Client: The target is the KH-like domain of GTPase Der from Acinetobacter baumannii: LKVSPAKLTQILNDATDQHQPPTVQGRRIKMRYAHMGGQNPPTIVIHGNKVDKTPADYRRYLENVFRKVYKLEGTPVKIEFKTSE

The starting antibody Fv, numbered sequentially along each chain, is: VH: EVQLVQSGAEVKKPGASVKVSCKASGYTFDEHIVHWVRQAPGQGLEWIGGILPVVSNAKYRQKFQGRVTMTADTSTSTVYMELSSLRSEDTAVYYCARLKSYVEGGRRYHYLDVWGQGTLVTVSS VL: DVQVTQSPSSLSASVGDRVTITCRSSQSIENSKGNTHLSWYLHKPGKAPQLLIYEISNRASGVPDRFSGSGSGTDFTLTISSLQPEDFATYYCMQRLEALITFGQGTKVEIK

Predicted structure:
């Protein structure tokens, strides 16, 4: 699976707009962009502010979005967060 | 060709519900938010809400919270908007519209590029 | 919530006139990367709205050069440089800062 950073970021933006990441300790989690990491398993790297604080349920929401968009039912999709303040 | 085709006109009594459909074709339905916008006679455009079909996640304008439900059926590429407890002021033409969303040159672009033909809902006593 | 106000609410003009419509938001709608999600739509009775301008100043496909958009921060402008008979319609600005969409109240452009 190879998907361009622009396409991954478009999907991330639509998903986060529709269901905003929660605030953590009074601070907003801001997901800025995404790109592919590894392929085995498919790994999506998300950069942003405080993204390392993302709760497990919000991570599952994003995993579900990407899995369904790319029709990866039954295949684990890993999300890695990289904070870039 | 990208198209949104809506269900036909409806006449309802106060207190009833209406469910309007919007069938999409010509694009990857799952990935694009579909918004609902209405126009009552003599009034401007009013946003009702939007739904991300792939996960059926919807957001509504606060005014409609509790009376509107949006759903999506990805197998038929169809979005539905149901408005309950209808009142005379709900008489309007209801439009669905696709939110075009993309990233280019590090910039994010959003706009309603394709609209359905509209569905007249008349609420008469 | 972001409020968006258009002015004027209506105007009368002749073919060939320069028309200017303004759209003002209650707060800045520019995000941290400098993106502003403001668009303009044309609406005629009996027809669906039609996109004219997106992201402040970009003309949608097929939109004539006489339509232009400008602005920043809270103040945005749609200009029709030389009004044509097919331009008599109601014009709306639309903003999206977050998941929520707000339309201006509309500007009706009528033939004088």
């Amino acid at each position: 699976l190879k998907v361009s950073p622009a396409k991954l970021t478009q999907i991330l933006n639509d998903a986060t707009d529709q269901h905003q990441p929660p605030t953590v300790q009074g601070r907003r989690i801001k997901m800025r962009y995404a790109h592919m990491g590894g392929q085995n398993p498919p790994t999506i790297v998300i950069h942003g502010n405080k993204v390392d604080k993302t709760p497990a349920d919000y991570r599952r929401y994003l995993e579900n979005v990407f899995r369904k968009v790319y029709k990866l039912e039954g295949t684990p999709v890993k999300i890695e967060f990289k904070t870039s303040e | 060709e990208v198209q949104l085709v809506q269900s036909g006109a409806e006449v309802k009594k106060p207190g009833a519900s209406v469910k309007v459909s919007c069938k999409a074709s010509g694009y990857t339905f799952d990935e694009h938010i579909v918004h609902w916008v209405r126009q009552a006679p003599g009034q401007g455009l009013e946003w009702i809400g939007g739904i991300l079909p792939v996960v059926s996640n919807a957001k509504y304008r606060q005014k409609f919270q509790g009376r509107v439900t949006m759903t999506a059926d990805t197998s038929t590429s169809t979005v539905y908007m149901e408005l309950s407890s209808l009142r005379s002021e709900d008489t309007a033409v209801y439009y669905c519209a696709r939110l075009k969303s993309y990233v280019e040159g590090g910039r994010r672009y959003h706009y309603l590029d394709v609209w359905g033909q509209g569905t007249l809902v008349t609420v008469s006593s | 919530d972001v409020q968006v106000t258009q002015s004027p609410s209506s105007l009368s003009a002749s073919v060939g006139d320069r028309v200017t419509i303004t759209c003002r938001s209650s707060q800045s709608i520019e995000n941290s990367k400098g993106n502003t999600h403001l668009s303009w739509y044309l609406h005629k009775p009996g027809k669906a709205p039609q996109l004219l301008i997106y992201e402040i100043s970009n003309r949608a496909s097929g939109v004539p050069d006489r339509f232009s958009g400008s602005g920043s921060g809270t103040d945005f402008t749609l200009t029709i440089s030389s009004l044509q008979p097919e331009d008599f319609a109601t014009y709306y600005c639309m903003q999206r800062l977050e998941a929520l969409i707000t339309f201006g109240q509309g500007t009706k452009v009528e033939i004088k």

Consultant: All structures and binding outcomes here are computed predictions, not measurements.

Client: Heavy Ile33 in CDR-H1 rests against target Asp14 and Gln18. Suppose someone changes Ile33 to Ser. Is that an upgrade for binding?

Consultant: No, a large predicted downgrade, so Ile33 stays. No reliable bound arrangement emerges, but a small, polar serine probably cannot cover this stretch of helix as isoleucine does.

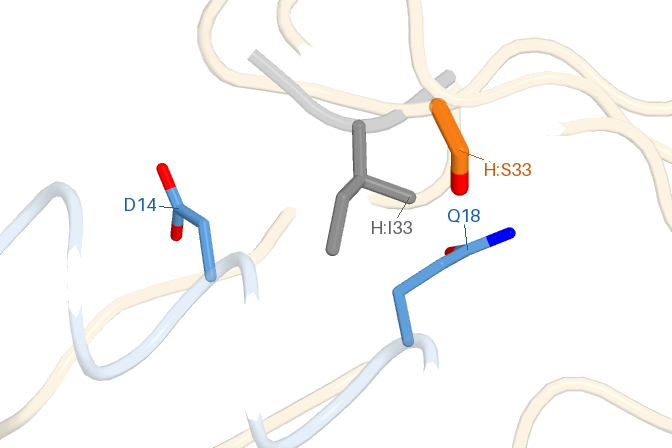
Heavy Ile33 to Ser beside target Asp14 and Gln18, with the old side chain gray, the new one orange and target residues blue. Each close-up shows one of several predicted models, with close polar atoms joined by dashes; only those that persist from model to model count as bonds in the text.

Client: Heavy Leu52 in CDR-H2 lies against target Ala15 and Gln18, while heavy Tyr102 in CDR-H3 grazes target Gln10. How do Leu52 to Val and Tyr102 to Glu together affect recognition?

Consultant: Predicted recognition suffers badly, and neither is kept. The complex is too uncertain to interpret. Valine may fall short of the helix, or glutamate may be repelled by its acidic residues; either could be responsible.

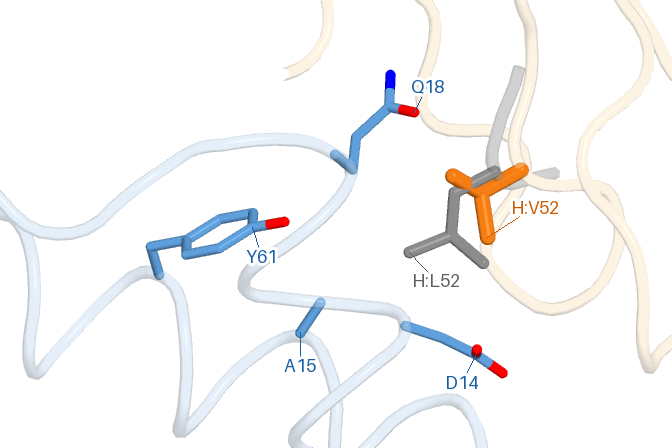
Heavy Leu52 to Val, with target Asp14, Ala15, Gln18 and Tyr61.

Client: Heavy Val54 in CDR-H2 contacts target Lys68 and Val69, and light Ser32 in CDR-L1 brushes target Lys30. Do Val54 to Ala and Ser32 to Asp make a better or a worse binder?

Consultant: A better binder, by prediction, and both carry forward. Heavy Ala54 only skims target Val65, Lys68 and Val69, while heavy Asp30 gains contact with that Val69. Light Asp32 still just brushes target Lys30. A closer fit or charge attraction could help, but neither substitution can take sole credit.

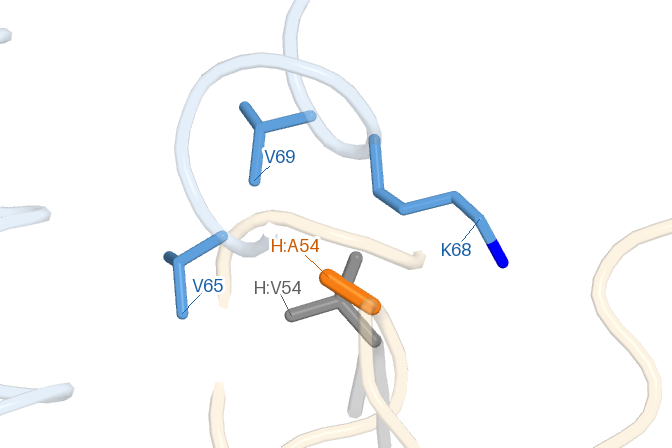
Heavy Val54 to Ala, with target Val65, Lys68 and Val69.

Client: Light Arg96 in CDR-L3 forms a salt bridge with target Asp17. Is Arg96 to Tyr an upgrade on the best design so far?

Consultant: Yes, a predicted upgrade, and it is kept. Tyrosine hydrogen-bonds to target Asp17, which also gains contact with light Ala99 and a bond from heavy Lys59 to its backbone. The more rigid side chain may let its neighbours close around the aspartate, outweighing the lost salt bridge.

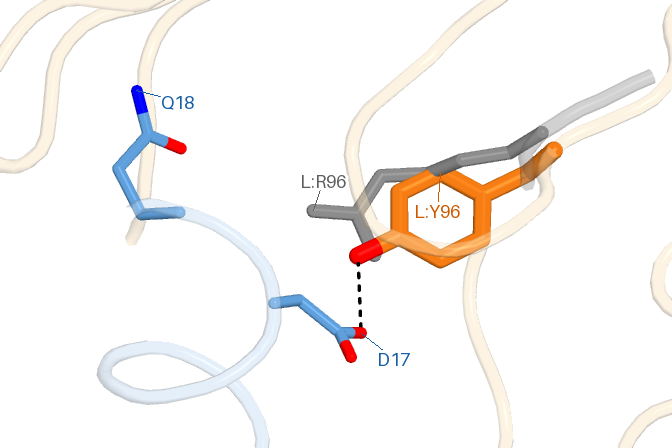
Light Arg96 to Tyr, with target Asp17 and Gln18.

Client: Heavy Gly50 in CDR-H2 hydrogen-bonds through its backbone to target Gln18. Could you help me understand what Gly50 to Asn does to recognition?

Consultant: Modelled recognition suffers, so glycine stays. Asparagine also bonds to target Gln18, but heavy Ile33 loses contact with target Asp14, and heavy Glu31 loses its backbone bond to target Gln10. The added side chain probably nudges CDR-H1 out of place, despite gains elsewhere.

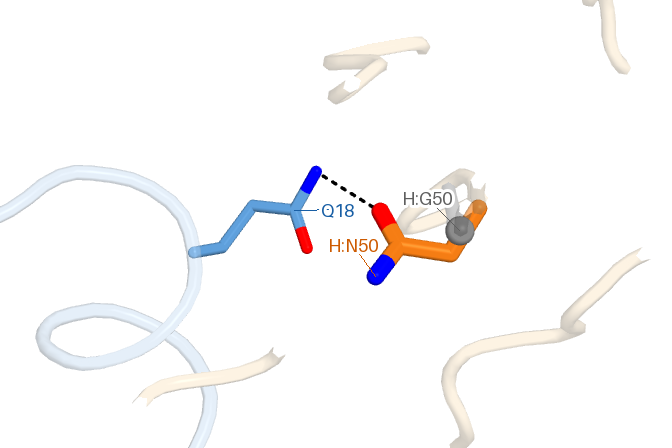
Heavy Gly50 to Asn, with target Gln18.

Client: Heavy Asp30 in CDR-H1 touches target Val69 and forms a salt bridge with target Lys71. Does Asp30 to Val give a better or a worse binder?

Consultant: Neither; predicted binding stays comparable, and Asp30 remains. Valine keeps the contact with target Val69 but loses the bridge. Other heavy residues gain packing at target Lys68 and lose some at target Gln18, so the changes may cancel.

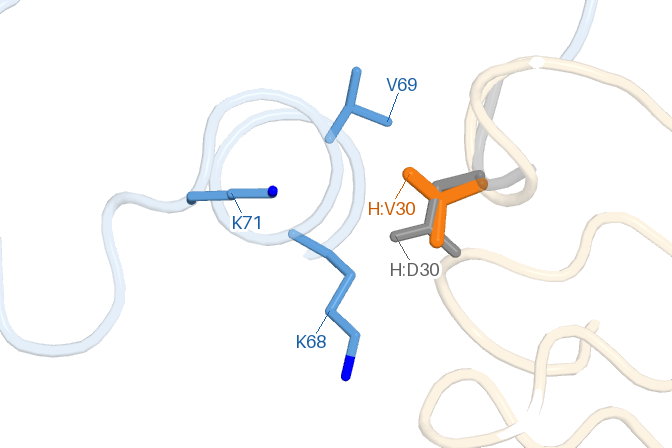
Heavy Asp30 to Val, with target Lys68, Val69 and Lys71.

Client: Heavy Asn57 in CDR-H2 meets target Gln18 through packing and a backbone hydrogen bond. Light Glu98 in CDR-L3 hydrogen-bonds to target Gln20 and pairs with target Arg28. Suppose a candidate combines Asn57 to Leu and Glu98 to Phe. Is that an upgrade?

Consultant: No, more of a wash in the predictions, and neither is kept. Heavy Leu57 retains those contacts and adds target His19 and Tyr61. Light Phe98 loses both polar links and scarcely reaches target Asp17 and Gln20. A gain at one site may offset a loss at the other.

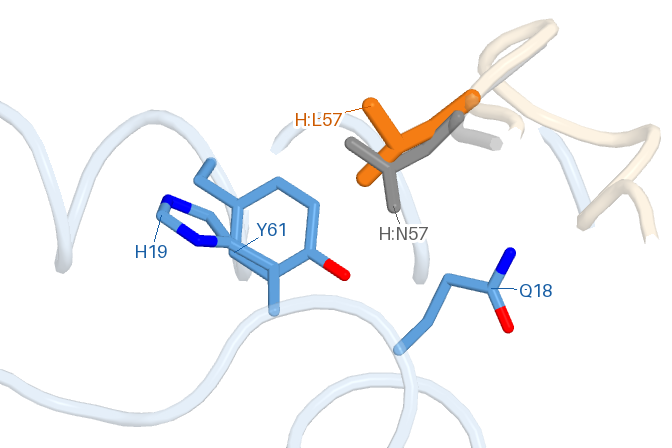
Heavy Asn57 to Leu, with target Gln18, His19 and Tyr61.

Client: Given its links to target Gln20 and Arg28, how does changing light Glu98 to Gln affect recognition?

Consultant: Computed recognition looks essentially the same, so Glu98 stays. Glutamine keeps the hydrogen bond to target Gln20 but loses the salt bridge. That bridge may be dispensable, or a new one between light Asp32 and target Lys30 may compensate.

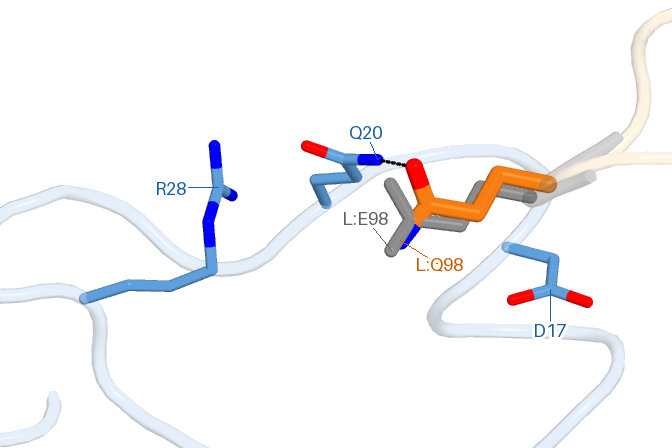
Light Glu98 to Gln, with target Asp17, Gln20 and Arg28.

Client: Heavy Val103 in CDR-H3 sits against target Thr9. Does Val103 to Leu make the binder better or worse?

Consultant: Neither; it is expected to bind comparably, and valine remains. Leucine sits against the same threonine, suggesting that its extra carbon finds little more to cover.

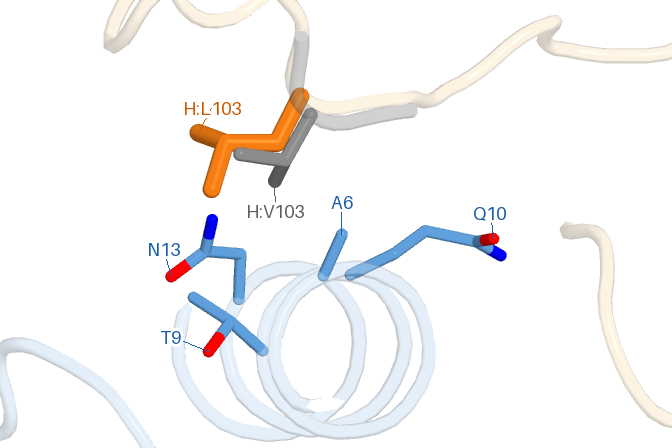
Heavy Val103 to Leu, with target Ala6, Thr9, Gln10 and Asn13.

Client: Back to light Glu98, the partner of target Gln20 and Arg28. Would Glu98 to Trp be an upgrade?

Consultant: No, a predicted downgrade, and it is dropped. Tryptophan loses both links and only grazes target Asp17 and Gln20. Light Asp32 pairs with target Lys30, just as in the glutamine candidate, so the missing hydrogen bond or the ring's bulk is the likely cost.

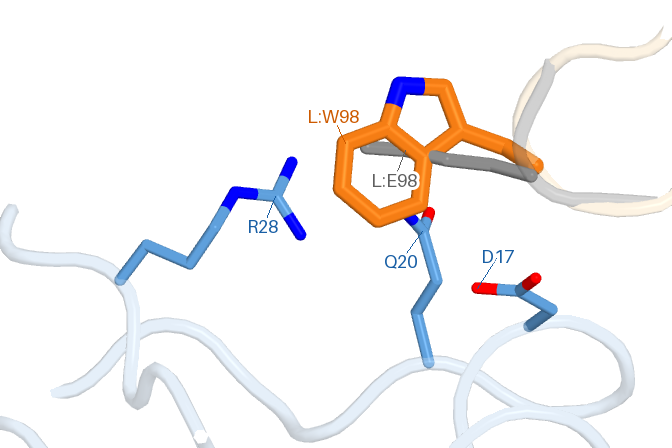
Light Glu98 to Trp, with target Asp17, Gln20 and Arg28.

Client: Heavy Glu31 in CDR-H1 lies against target Lys7 and Ile11, forms a salt bridge with that lysine, and bonds through its backbone to target Gln10. I wonder how Glu31 to Trp affects recognition.

Consultant: Recognition is predicted to suffer, so Glu31 stays. Tryptophan keeps the packing and backbone bond, adds contact with target Val69 and Tyr70, and bonds to that valine's backbone. However, the salt bridge goes, and heavy Leu52 and Asn57 lose their packing against target Gln18. Those losses seem to outweigh the new contacts.

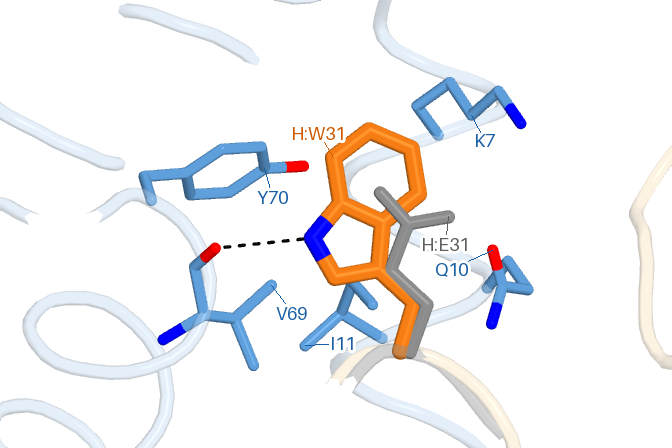
Heavy Glu31 to Trp, with target Lys7, Gln10, Ile11, Val69 and Tyr70.

Client: Heavy Asp30 still touches target Val69 and pairs with target Lys71. Could you assess whether Asp30 to Asn makes a better or a worse binder?

Consultant: A slightly better binder in the predictions, and now the best design so far. Asparagine keeps the contact with target Val69 and trades the salt bridge for a hydrogen bond to the backbone of target Lys68. Its amide can donate such a bond, unlike the side chains of aspartate and valine, which may explain the small gain.

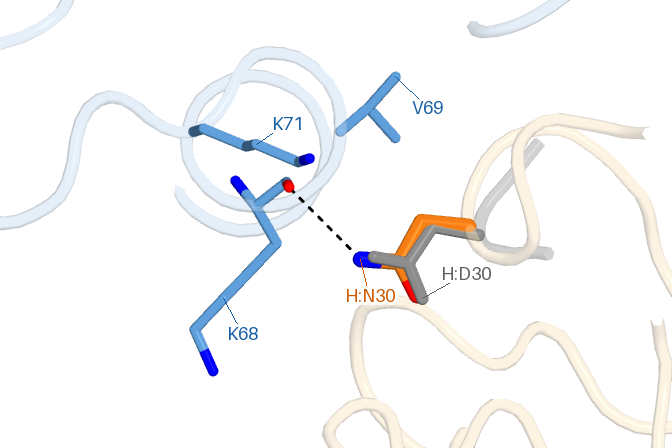
Heavy Asp30 to Asn, with target Lys68, Val69 and Lys71.

Client: Light Lys33 in CDR-L1 makes only glancing contact with target Arg32. Suppose someone changes Lys33 to Trp. Is that an upgrade?

Consultant: Yes, a computed upgrade, and it carries forward. Tryptophan lies along the target strand at Lys30, Met31 and Arg32. Light Asp32 gains a salt bridge to target Arg28 and a backbone hydrogen bond to target Lys30, though heavy Arg108 loses contact with target Asn13. A broad, neutral ring probably suits these long side chains better than another positive charge does.

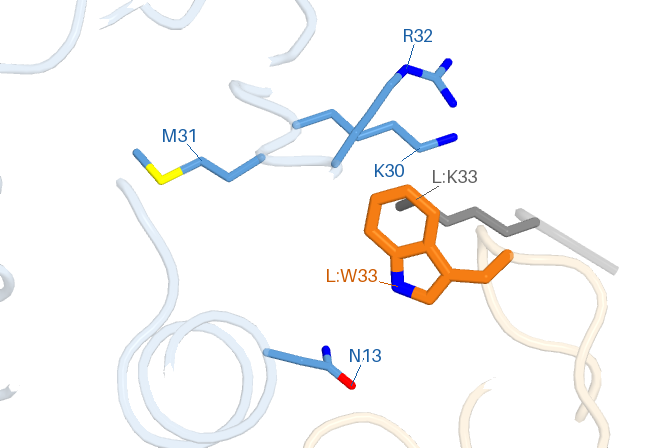
Light Lys33 to Trp, with target Asn13, Lys30, Met31 and Arg32.

Client: Heavy Ala54 skims target Val65, Lys68 and Val69, and heavy Arg108 in CDR-H3 bonds to the backbone of target Arg32. What do Ala54 to Val and Arg108 to Gln together do to recognition?

Consultant: Predicted recognition looks essentially the same, and neither is kept. Heavy Val54 sits more fully against target Lys68 and Val69, but heavy Asn30 loses its hold on both. Heavy Gln108 touches and hydrogen-bonds to target Asn13 instead of Arg32. Heavy positions 30 and 54 may compete for one patch, though the paired substitutions leave that uncertain.

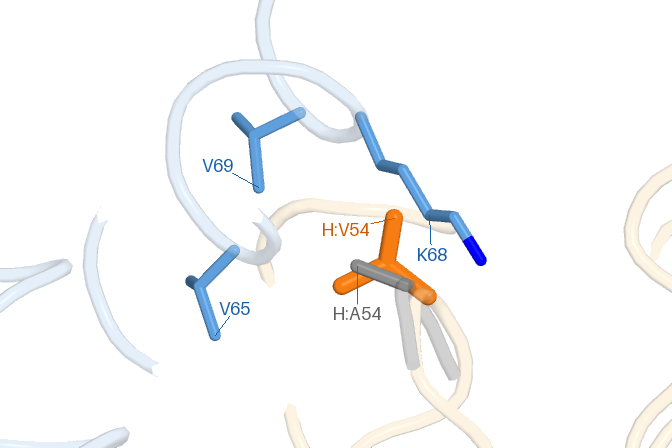
Heavy Ala54 to Val, with target Val65, Lys68 and Val69.

Client: Which design is best overall?

Consultant: The one combining heavy Asp30 to Asn and Val54 to Ala with light Ser32 to Asp, Lys33 to Trp and Arg96 to Tyr. It is predicted to bind far better than the start, with a confidently modelled interface: VH: EVQLVQSGAEVKKPGASVKVSCKASGYTFNEHIVHWVRQAPGQGLEWIGGILPAVSNAKYRQKFQGRVTMTADTSTSTVYMELSSLRSEDTAVYYCARLKSYVEGGRRYHYLDVWGQGTLVTVSS VL: DVQVTQSPSSLSASVGDRVTITCRSSQSIENDWGNTHLSWYLHKPGKAPQLLIYEISNRASGVPDRFSGSGSGTDFTLTISSLQPEDFATYYCMQYLEALITFGQGTKVEIK

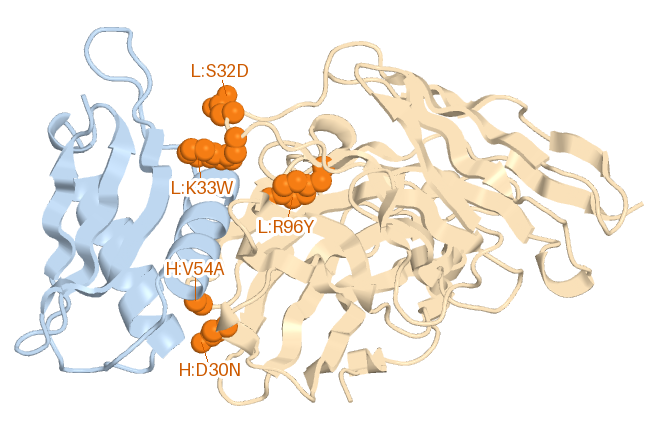
The whole final complex, with the target pale blue, the binder pale orange and side chains that differ from the start as orange spheres.

Client: What does this target want from a binder?

Consultant: The predictions favor a close fit around the target helix bearing Asp14, Asp17 and Gln18. That means hydrophobic side chains at heavy 33 and probably 52, glycine at heavy 50, and tyrosine at light 96 to bond with target Asp17. Heavy Ser101 and His110 supply hydrogen bonds to target Asp14.

Around that core, they favor glutamate at heavy 31 facing target Lys7 and, slightly, an amide at heavy 30 for the backbone of target Lys68. The target's basic strand suits a broad aromatic at light 33, perhaps helped by an acid at light 32. Light 98 does best with a polar partner for target Gln20, while heavy 103 accepts valine or leucine.

They argue against serine at heavy 33, asparagine at heavy 50, heavy Val52 combined with Glu102, and tryptophan at heavy 31 or light 98, where the ring displaces established polar contacts.